User: The target is a c-type cytochrome from Anaeromyxobacter, possibly one domain of it.

Target sequence: MKRLALALALLATAAVARADEAPALFSQKCAVCHGKDGKGTPAGQKMGAKDLTALKLSHEDLVKDISNGQGKMPAFKGKLTDAQIESLAKYVKGGLK

Starting minibinder, 63 residues: MSLEEIAEIAKKRKFKDKDDILTFMAKFMVDFFDDADGKMSDEEFDERVKIFDKLIDELEAAQ

Co-folded model of the target and the binder:
């Protein structure tokens, strides 16, 4: 019982730490199409990348789009962990902050 | 493999239409941009994006 509760607490702490890493991960994996500012690069816009700062998607829809891909955006399931995808969705939903 | 070498391979590939070009380039950009270790300066970032953007235009013009 106590060992399990401690493990859950550690997992929650790791999730918070991963949220702090989202800007770097976005720059590495997403910004080539979406731009570091989320406005979309010229190349990304040709592929349908929209202004992420103006999106009206729910957190859940963002998780689904990042995980499974959307249009020409490739799927990141299996390339990024579920926690990394969650952190990216929160980062985008929060206005890249 | 350098970005210039990769672009030359893409120029030799035949594509069915613009959608085929964009589908190829979307995966291509994600895969090969990430090879830059993610520590790229803003100036280098912009330069690489311009190369990809120009390559898309060149591929479309060749169709």
């Amino acid at each position: 019982m106590k060992r399990l509760a401690l493990a859950l607490a550690l997992l929650a702490t790791a999730a918070v730490a991963r949220a702090d890493e989202a800007p770097a991960l976005f720059s590495q994996k997403c910004a080539v199409c979406h731009g570091k500012d989320g406005k979309g690069t010229p190349a990304g816009q040709k592929m349908g990348a929209k202004d992420l700062t103006a999106l009206k998607l729910s957190h859940e829809d963002l998780v689904k789009d990042i995980s499974n891909g959307q249009g020409k955006m490739p799927a990141f399931k299996g390339k990024l962990t579920d926690a990394q995808i969650e952190s990216l969705a929160k980062y985008v939903k929060g206005g890249l902050k | 493999m350098s970005l210039e070498e990769i672009a030359e391979i893409a120029k030799k590939r035949k594509f069915k239409d613009k959608d085929d070009i964009l589908t190829f380039m979307a995966k291509f950009m994600v895969d090969f941009f990430d090879d830059a270790d993610g520590k790229m300066s803003d100036e280098e970032f912009d330069e690489r994006v311009k190369i990809f953007d120009k390559l898309i235009d060149e591929l479309e013009a060749a169709q």

How does this design sit on the target?

Advisor: Every structure and outcome here is computed, by comparing modelled interfaces, and none is measured. The binder's second and third helices cover a nonpolar patch formed by target V32, A43, M47, P74 and F76, using side chains that include M29, V30, F45, V49 and I56, along with F33 from the connecting loop. Target lysines ring this patch and form salt bridges with binder aspartates: K72 with D19, K29 with D34, K36 with D42, and K46 with D53 and D57.

User: What happens with D to A at position 37 of the binder?

Advisor: The swap is predicted to be neutral. In the connecting loop, D37 has no stable contact with the target, and alanine only grazes target Q28, so little seems to be at stake. The starting design remains the parent sequence, the one each candidate is built on and compared with.

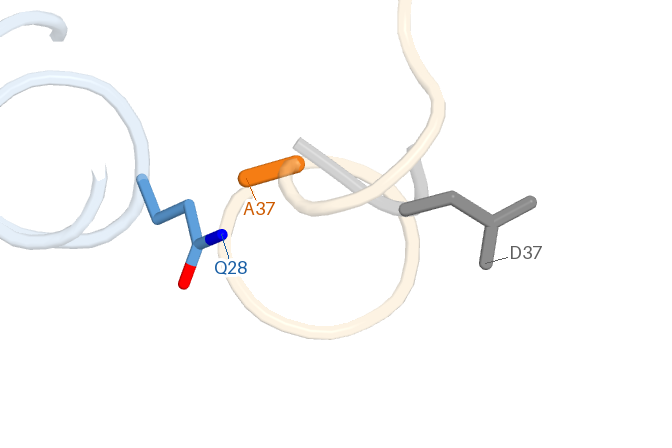
D to A at position 37 beside target Q28, with the old side chain gray, the new one orange and target residues blue. Each close-up shows one of several predicted models, with close polar atoms joined by dashes; the text counts only contacts that most of the models share.

User: And D to T at position 42 with D to N at position 53?

Advisor: This candidate is less likely to bind, by the model. In the parent's third helix, D42 pairs with target K36, while D53 pairs with K46 and rests against P42 and A43. The candidate has no reliable pose, so its contacts are unknown. Removing two charges that face lysines is a plausible cause, though neither swap is isolated.

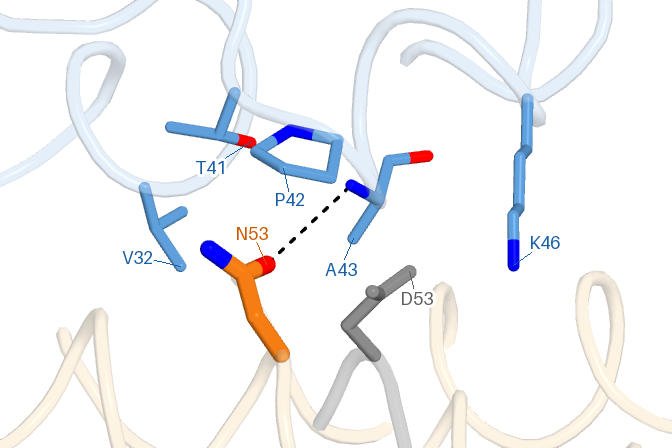
D to N at position 53, with target V32, T41, P42, A43 and K46.

User: What about M to F at position 29?

Advisor: The calculation disfavors it. M29, in the second helix, lies against target V32, A43 and M47. Phenylalanine keeps all three and adds C33, while binder D31 gains a salt bridge to target K79. These contacts do not explain the decline, though a rigid ring may fit less comfortably than flexible methionine.

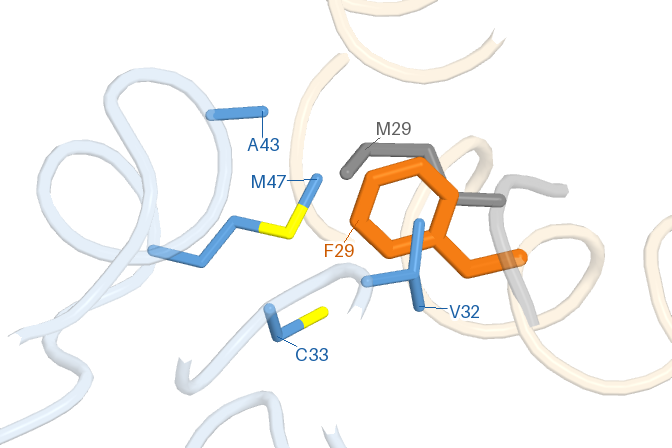
M to F at position 29, with target V32, C33, A43 and M47.

User: How about K to H at position 27 with M to I at position 40?

Advisor: The modelled interface improves, and this becomes the parent sequence. K27, in the second helix, has no lasting contact, whereas histidine settles against target P74. Loop residue 40 gives up a faint touch on target K36, and binder D31 pairs with K79. A ring against proline and less positive charge near target lysines could both help, but the credit belongs to the pair.

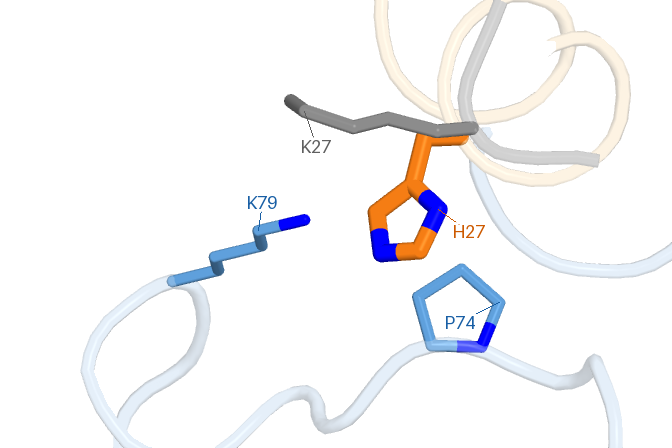
K to H at position 27, with target P74 and K79.

User: And V to M at position 30 with A to Q at position 36?

Advisor: Together they are predicted to be deleterious. V30 sits against target P74 and F76, and methionine keeps both while reaching K79. In the loop, glutamine loses alanine's light touch on target Q28, while binder D34 regains its bridge to K29. The contacts offer no clear cause, and the parent stays.

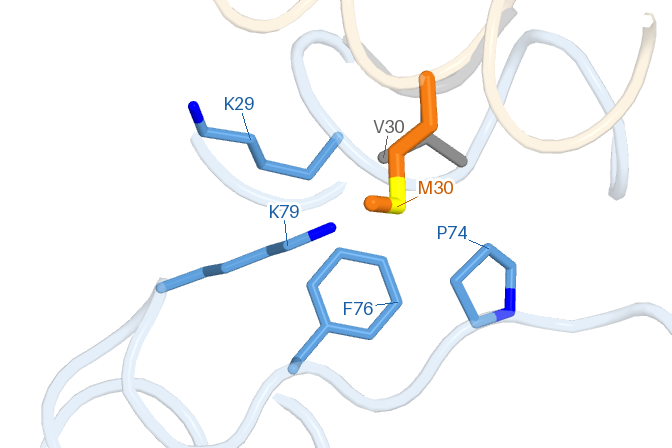
V to M at position 30, with target K29, P74, F76 and K79.

User: What of D to Q at position 19 with F to L at position 45?

Advisor: This candidate is predicted to bind more weakly. Glutamine still touches target K72, but a hydrogen bond replaces the salt bridge. Leucine meets target A31, V32 and K36 as phenylalanine does, with a smaller surface, and binder M29 and I56 both lose target A43. Either the missing charge or looser packing could be responsible.

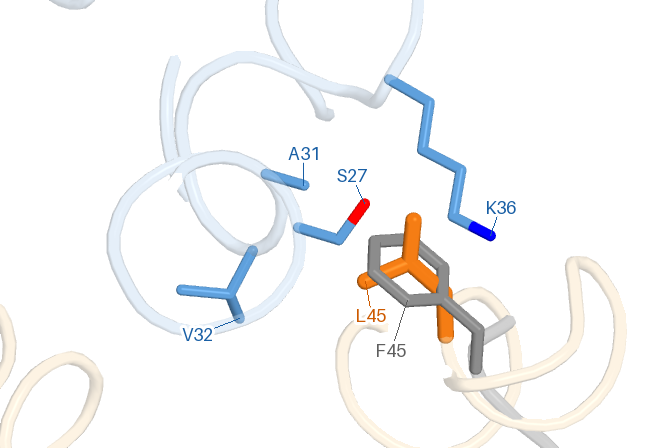
F to L at position 45, with target S27, A31, V32 and K36.

User: What does I to E at position 56 do?

Advisor: The modelled interface deteriorates sharply. I56, in the third helix, covers target A43 and M47, and glutamate trades that for a salt bridge with K46. Binder H27, D31 and F52 also lose their partners, although M29 reaches target C33 and D34 bridges to K29. The likely lesson is that another ion pair cannot replace nonpolar cover here.

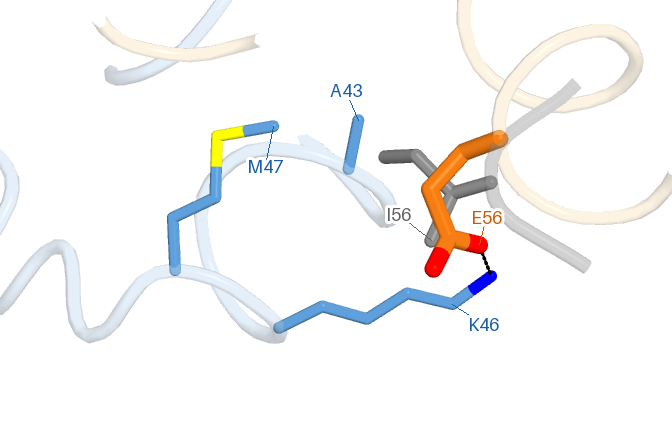
I to E at position 56, with target A43, K46 and M47.

User: And D to E at position 35?

Advisor: It is disfavored by the calculation. D35, in the loop, hydrogen bonds to target S27, while glutamate finds no consistent partner. The charge is the same, so the extra methylene probably puts the carboxylate out of position.

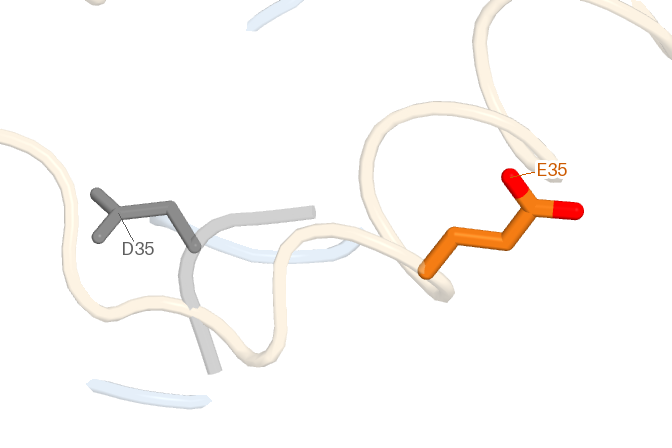
D to E at position 35, with the old binder laid onto the new pose and no target residue close enough to draw.

User: How about D to V at position 19 with H to M at position 27?

Advisor: The model makes binding less likely. Valine cannot form aspartate's salt bridge and only brushes target K72, while methionine hardly reaches P74, where histidine packs. Both contacts in the second helix fade together, so their shares of the loss cannot be separated.

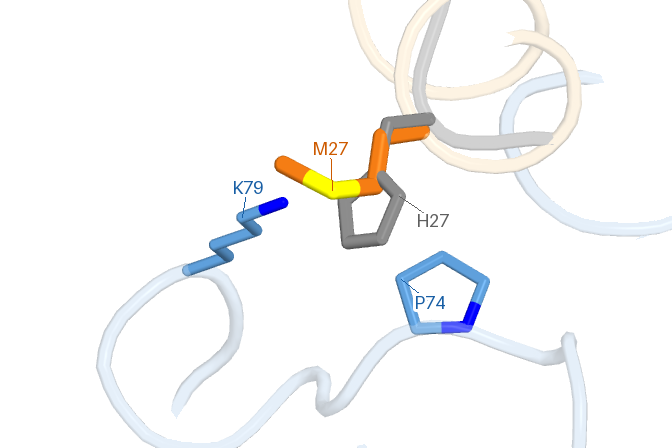
H to M at position 27, with target P74 and K79.

User: What about F to Y at position 15?

Advisor: This swap is predicted to be beneficial and joins the parent sequence. Neither ring makes a persistent target contact from this loop ahead of the second helix. Elsewhere, binder D35 gains contact with target Q28 and F52 leaves V32. The added hydroxyl may act through the binder's own fold, but the contacts do not establish that.

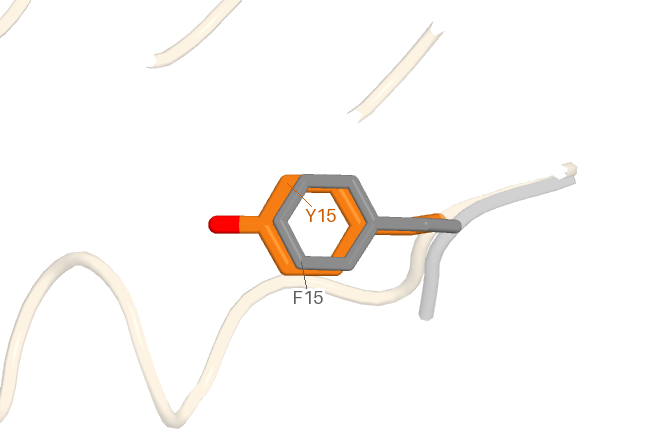
F to Y at position 15, with no target residue close enough to draw.

User: And F to E at position 33?

Advisor: Weaker binding is predicted. F33 rests on target V32, whereas glutamate pairs with K29. Binder F45 and F52 pick up V32, but D35 loses both S27 and Q28. As at position 56, a salt bridge seems a poor exchange for nonpolar packing, and here it may also disturb the loop.

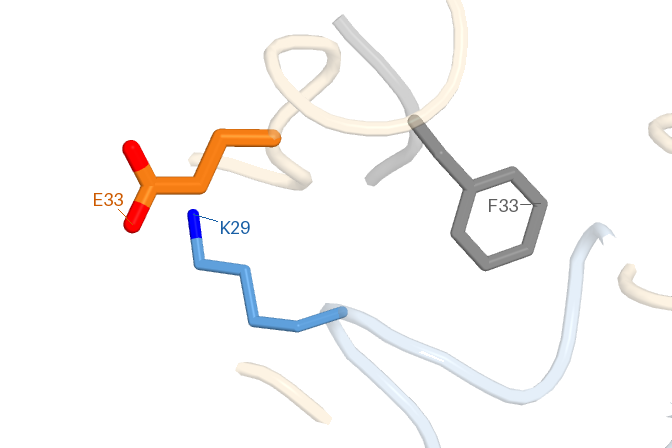
F to E at position 33 near target K29, with the old binder laid onto the new pose.

User: What about M to S at position 25 with M to F at position 29?

Advisor: The calculation strongly disfavors the pair. Position 25 only skims target M47 with either residue. F29 keeps V32 and M47 but lacks methionine's contact with A43, while binder F52 returns to V32. The drop exceeds that for F29 alone, so serine may add a cost, perhaps by weakening the helix, though the parent sequence differs too.

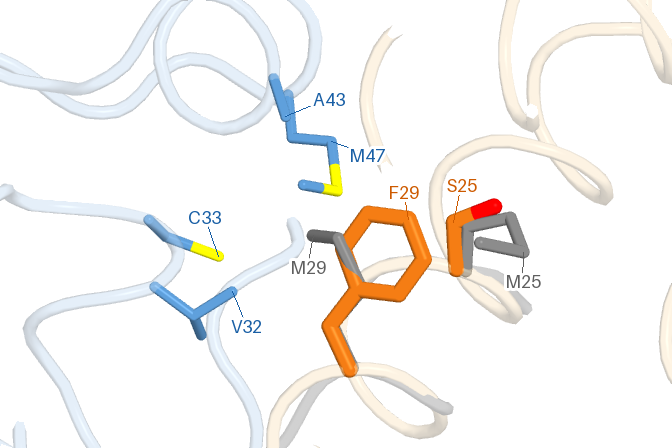
M to S at position 25 and M to F at position 29, with target V32, C33, A43 and M47.

User: And D to W at position 37 with F to K at position 45?

Advisor: The modelled interface deteriorates. D37 just grazes target Q28, while tryptophan lies against S27 and Q28 and hydrogen bonds to the S27 backbone. K45 also bonds to S27, abandoning phenylalanine's packing on A31 and K36. Binder D35 loses S27 and Q28, so the new contacts appear to displace useful ones.

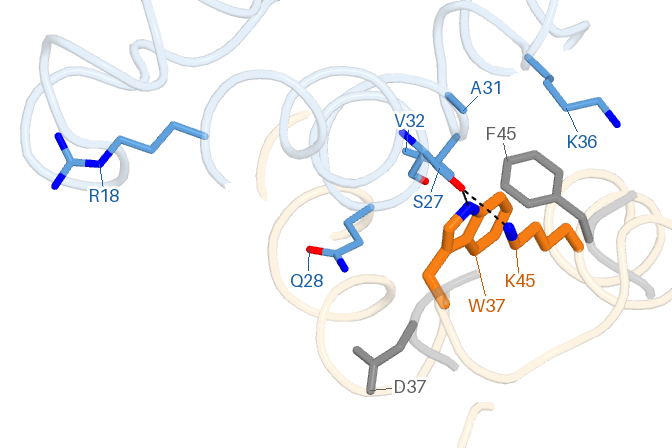
D to W at position 37 and F to K at position 45, with target R18, S27, Q28, A31, V32 and K36.

User: How about V to L at position 30 with F to Y at position 45?

Advisor: This candidate is much less likely to bind, by the model. Leucine retains target P74 and F76. Tyrosine retains A31 and K36 and adds hydrogen bonds to the backbone of S27 and V32. Binder L22, A26 and D34 gain contacts, but D35 loses S27 and Q28, and D53 loses A43. The added bulk may shift the binder, though the contacts hardly explain so large a fall.

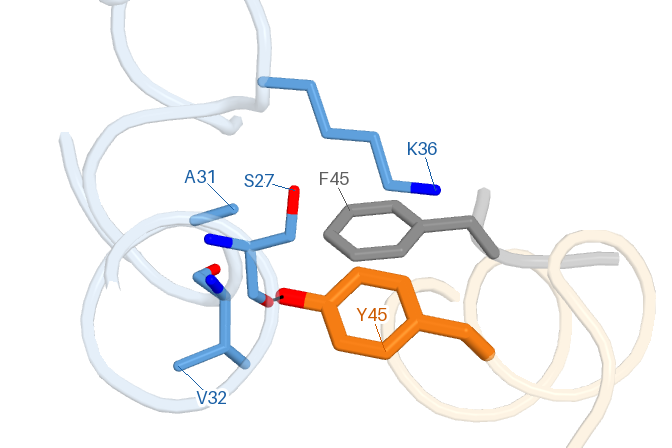
F to Y at position 45, with target S27, A31, V32 and K36.

User: What of A to W at position 26 with D to W at position 53?

Advisor: The pair is predicted to be strongly deleterious. In the parent, A26 sits against target K72, and D53 meets P42, A43 and K46. No dependable pose emerges with the tryptophans. Crowding at either site, or removal of the charge facing K46, could account for that.

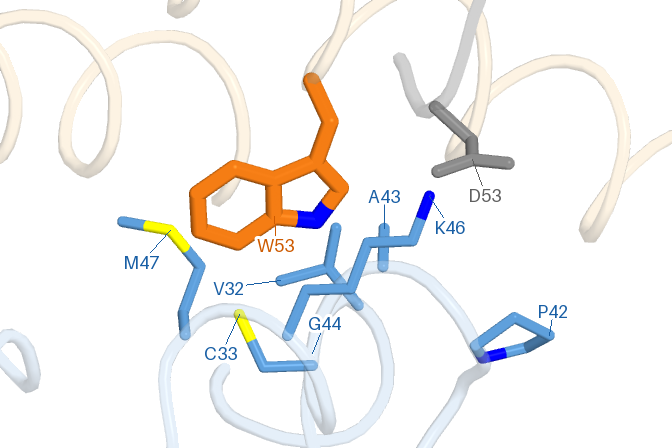
D to W at position 53, with target V32, C33, P42, A43, G44, K46 and M47.

User: And A to P at position 26 with E to M at position 60?

Advisor: This candidate is predicted to bind more tightly and becomes the parent sequence. Alanine touches target K72, while proline also reaches M47 and P74. Position 60, in the third helix, has no regular contact either way. Binder D53 gains a hydrogen bond to the backbone of target A43, while M29 loses A43 and V30 loses P74. Proline often strains helices, yet its compact ring may fill this gap well. The swaps come together, so neither can take the credit alone.

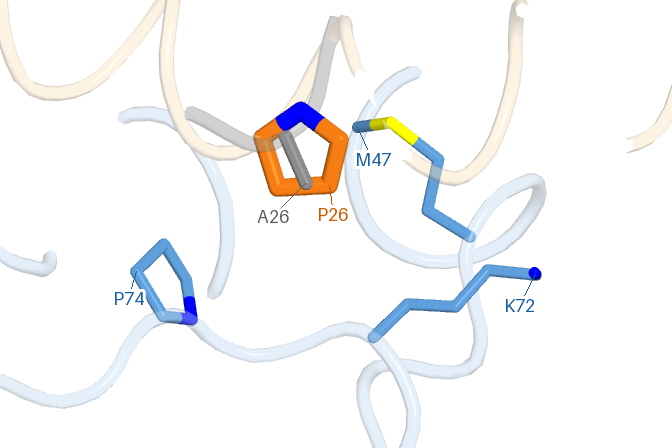
A to P at position 26, with target M47, K72 and P74.

User: Which design comes out best overall?

Advisor: The one carrying Y15, P26, H27, I40 and M60. Its interface is confidently modelled, and the calculation strongly favors it over the start.

Final sequence: MSLEEIAEIAKKRKYKDKDDILTFMPHFMVDFFDDADGKISDEEFDERVKIFDKLIDELMAAQ

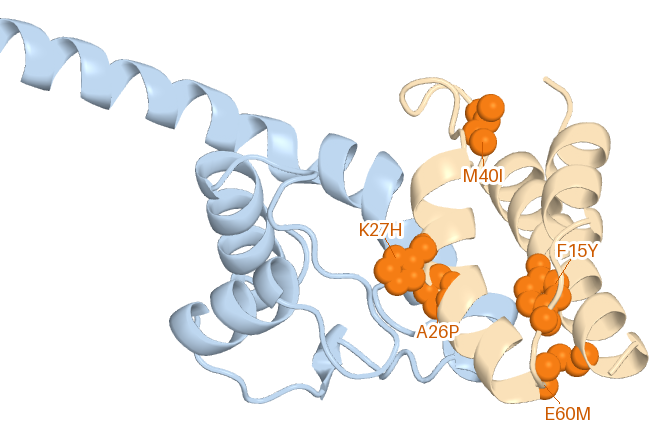
The final complex, with the target pale blue, the binder pale orange and the side chains that differ from the start as orange spheres.

User: What does this target want from a binder?

Advisor: The predictions favor a nonpolar center: flexible M29 on target V32 and M47, F33 and V49 on V32, and I56 on A43 and M47. With less certainty, since the evidence comes from paired swaps, they favor compact P26 and the H27 ring at target P74, small V30 at F76, and aromatic F45 at A31 and K36.

At the rim, the favored design sets acids against target lysines: D19 at K72, D31 at K79, D42 at K36, and D53 and D57 at K46. Short D35 reaches target S27, and tyrosine is preferred at position 15 despite lying outside the interface.

The predictions argue against glutamate at binder positions 33, 35 and 56 and phenylalanine at 29. Candidates that remove the charge at 19, 42 or 53, enlarge V30, replace F45 or put tryptophan at 26 also fare worse, though each carries a second swap.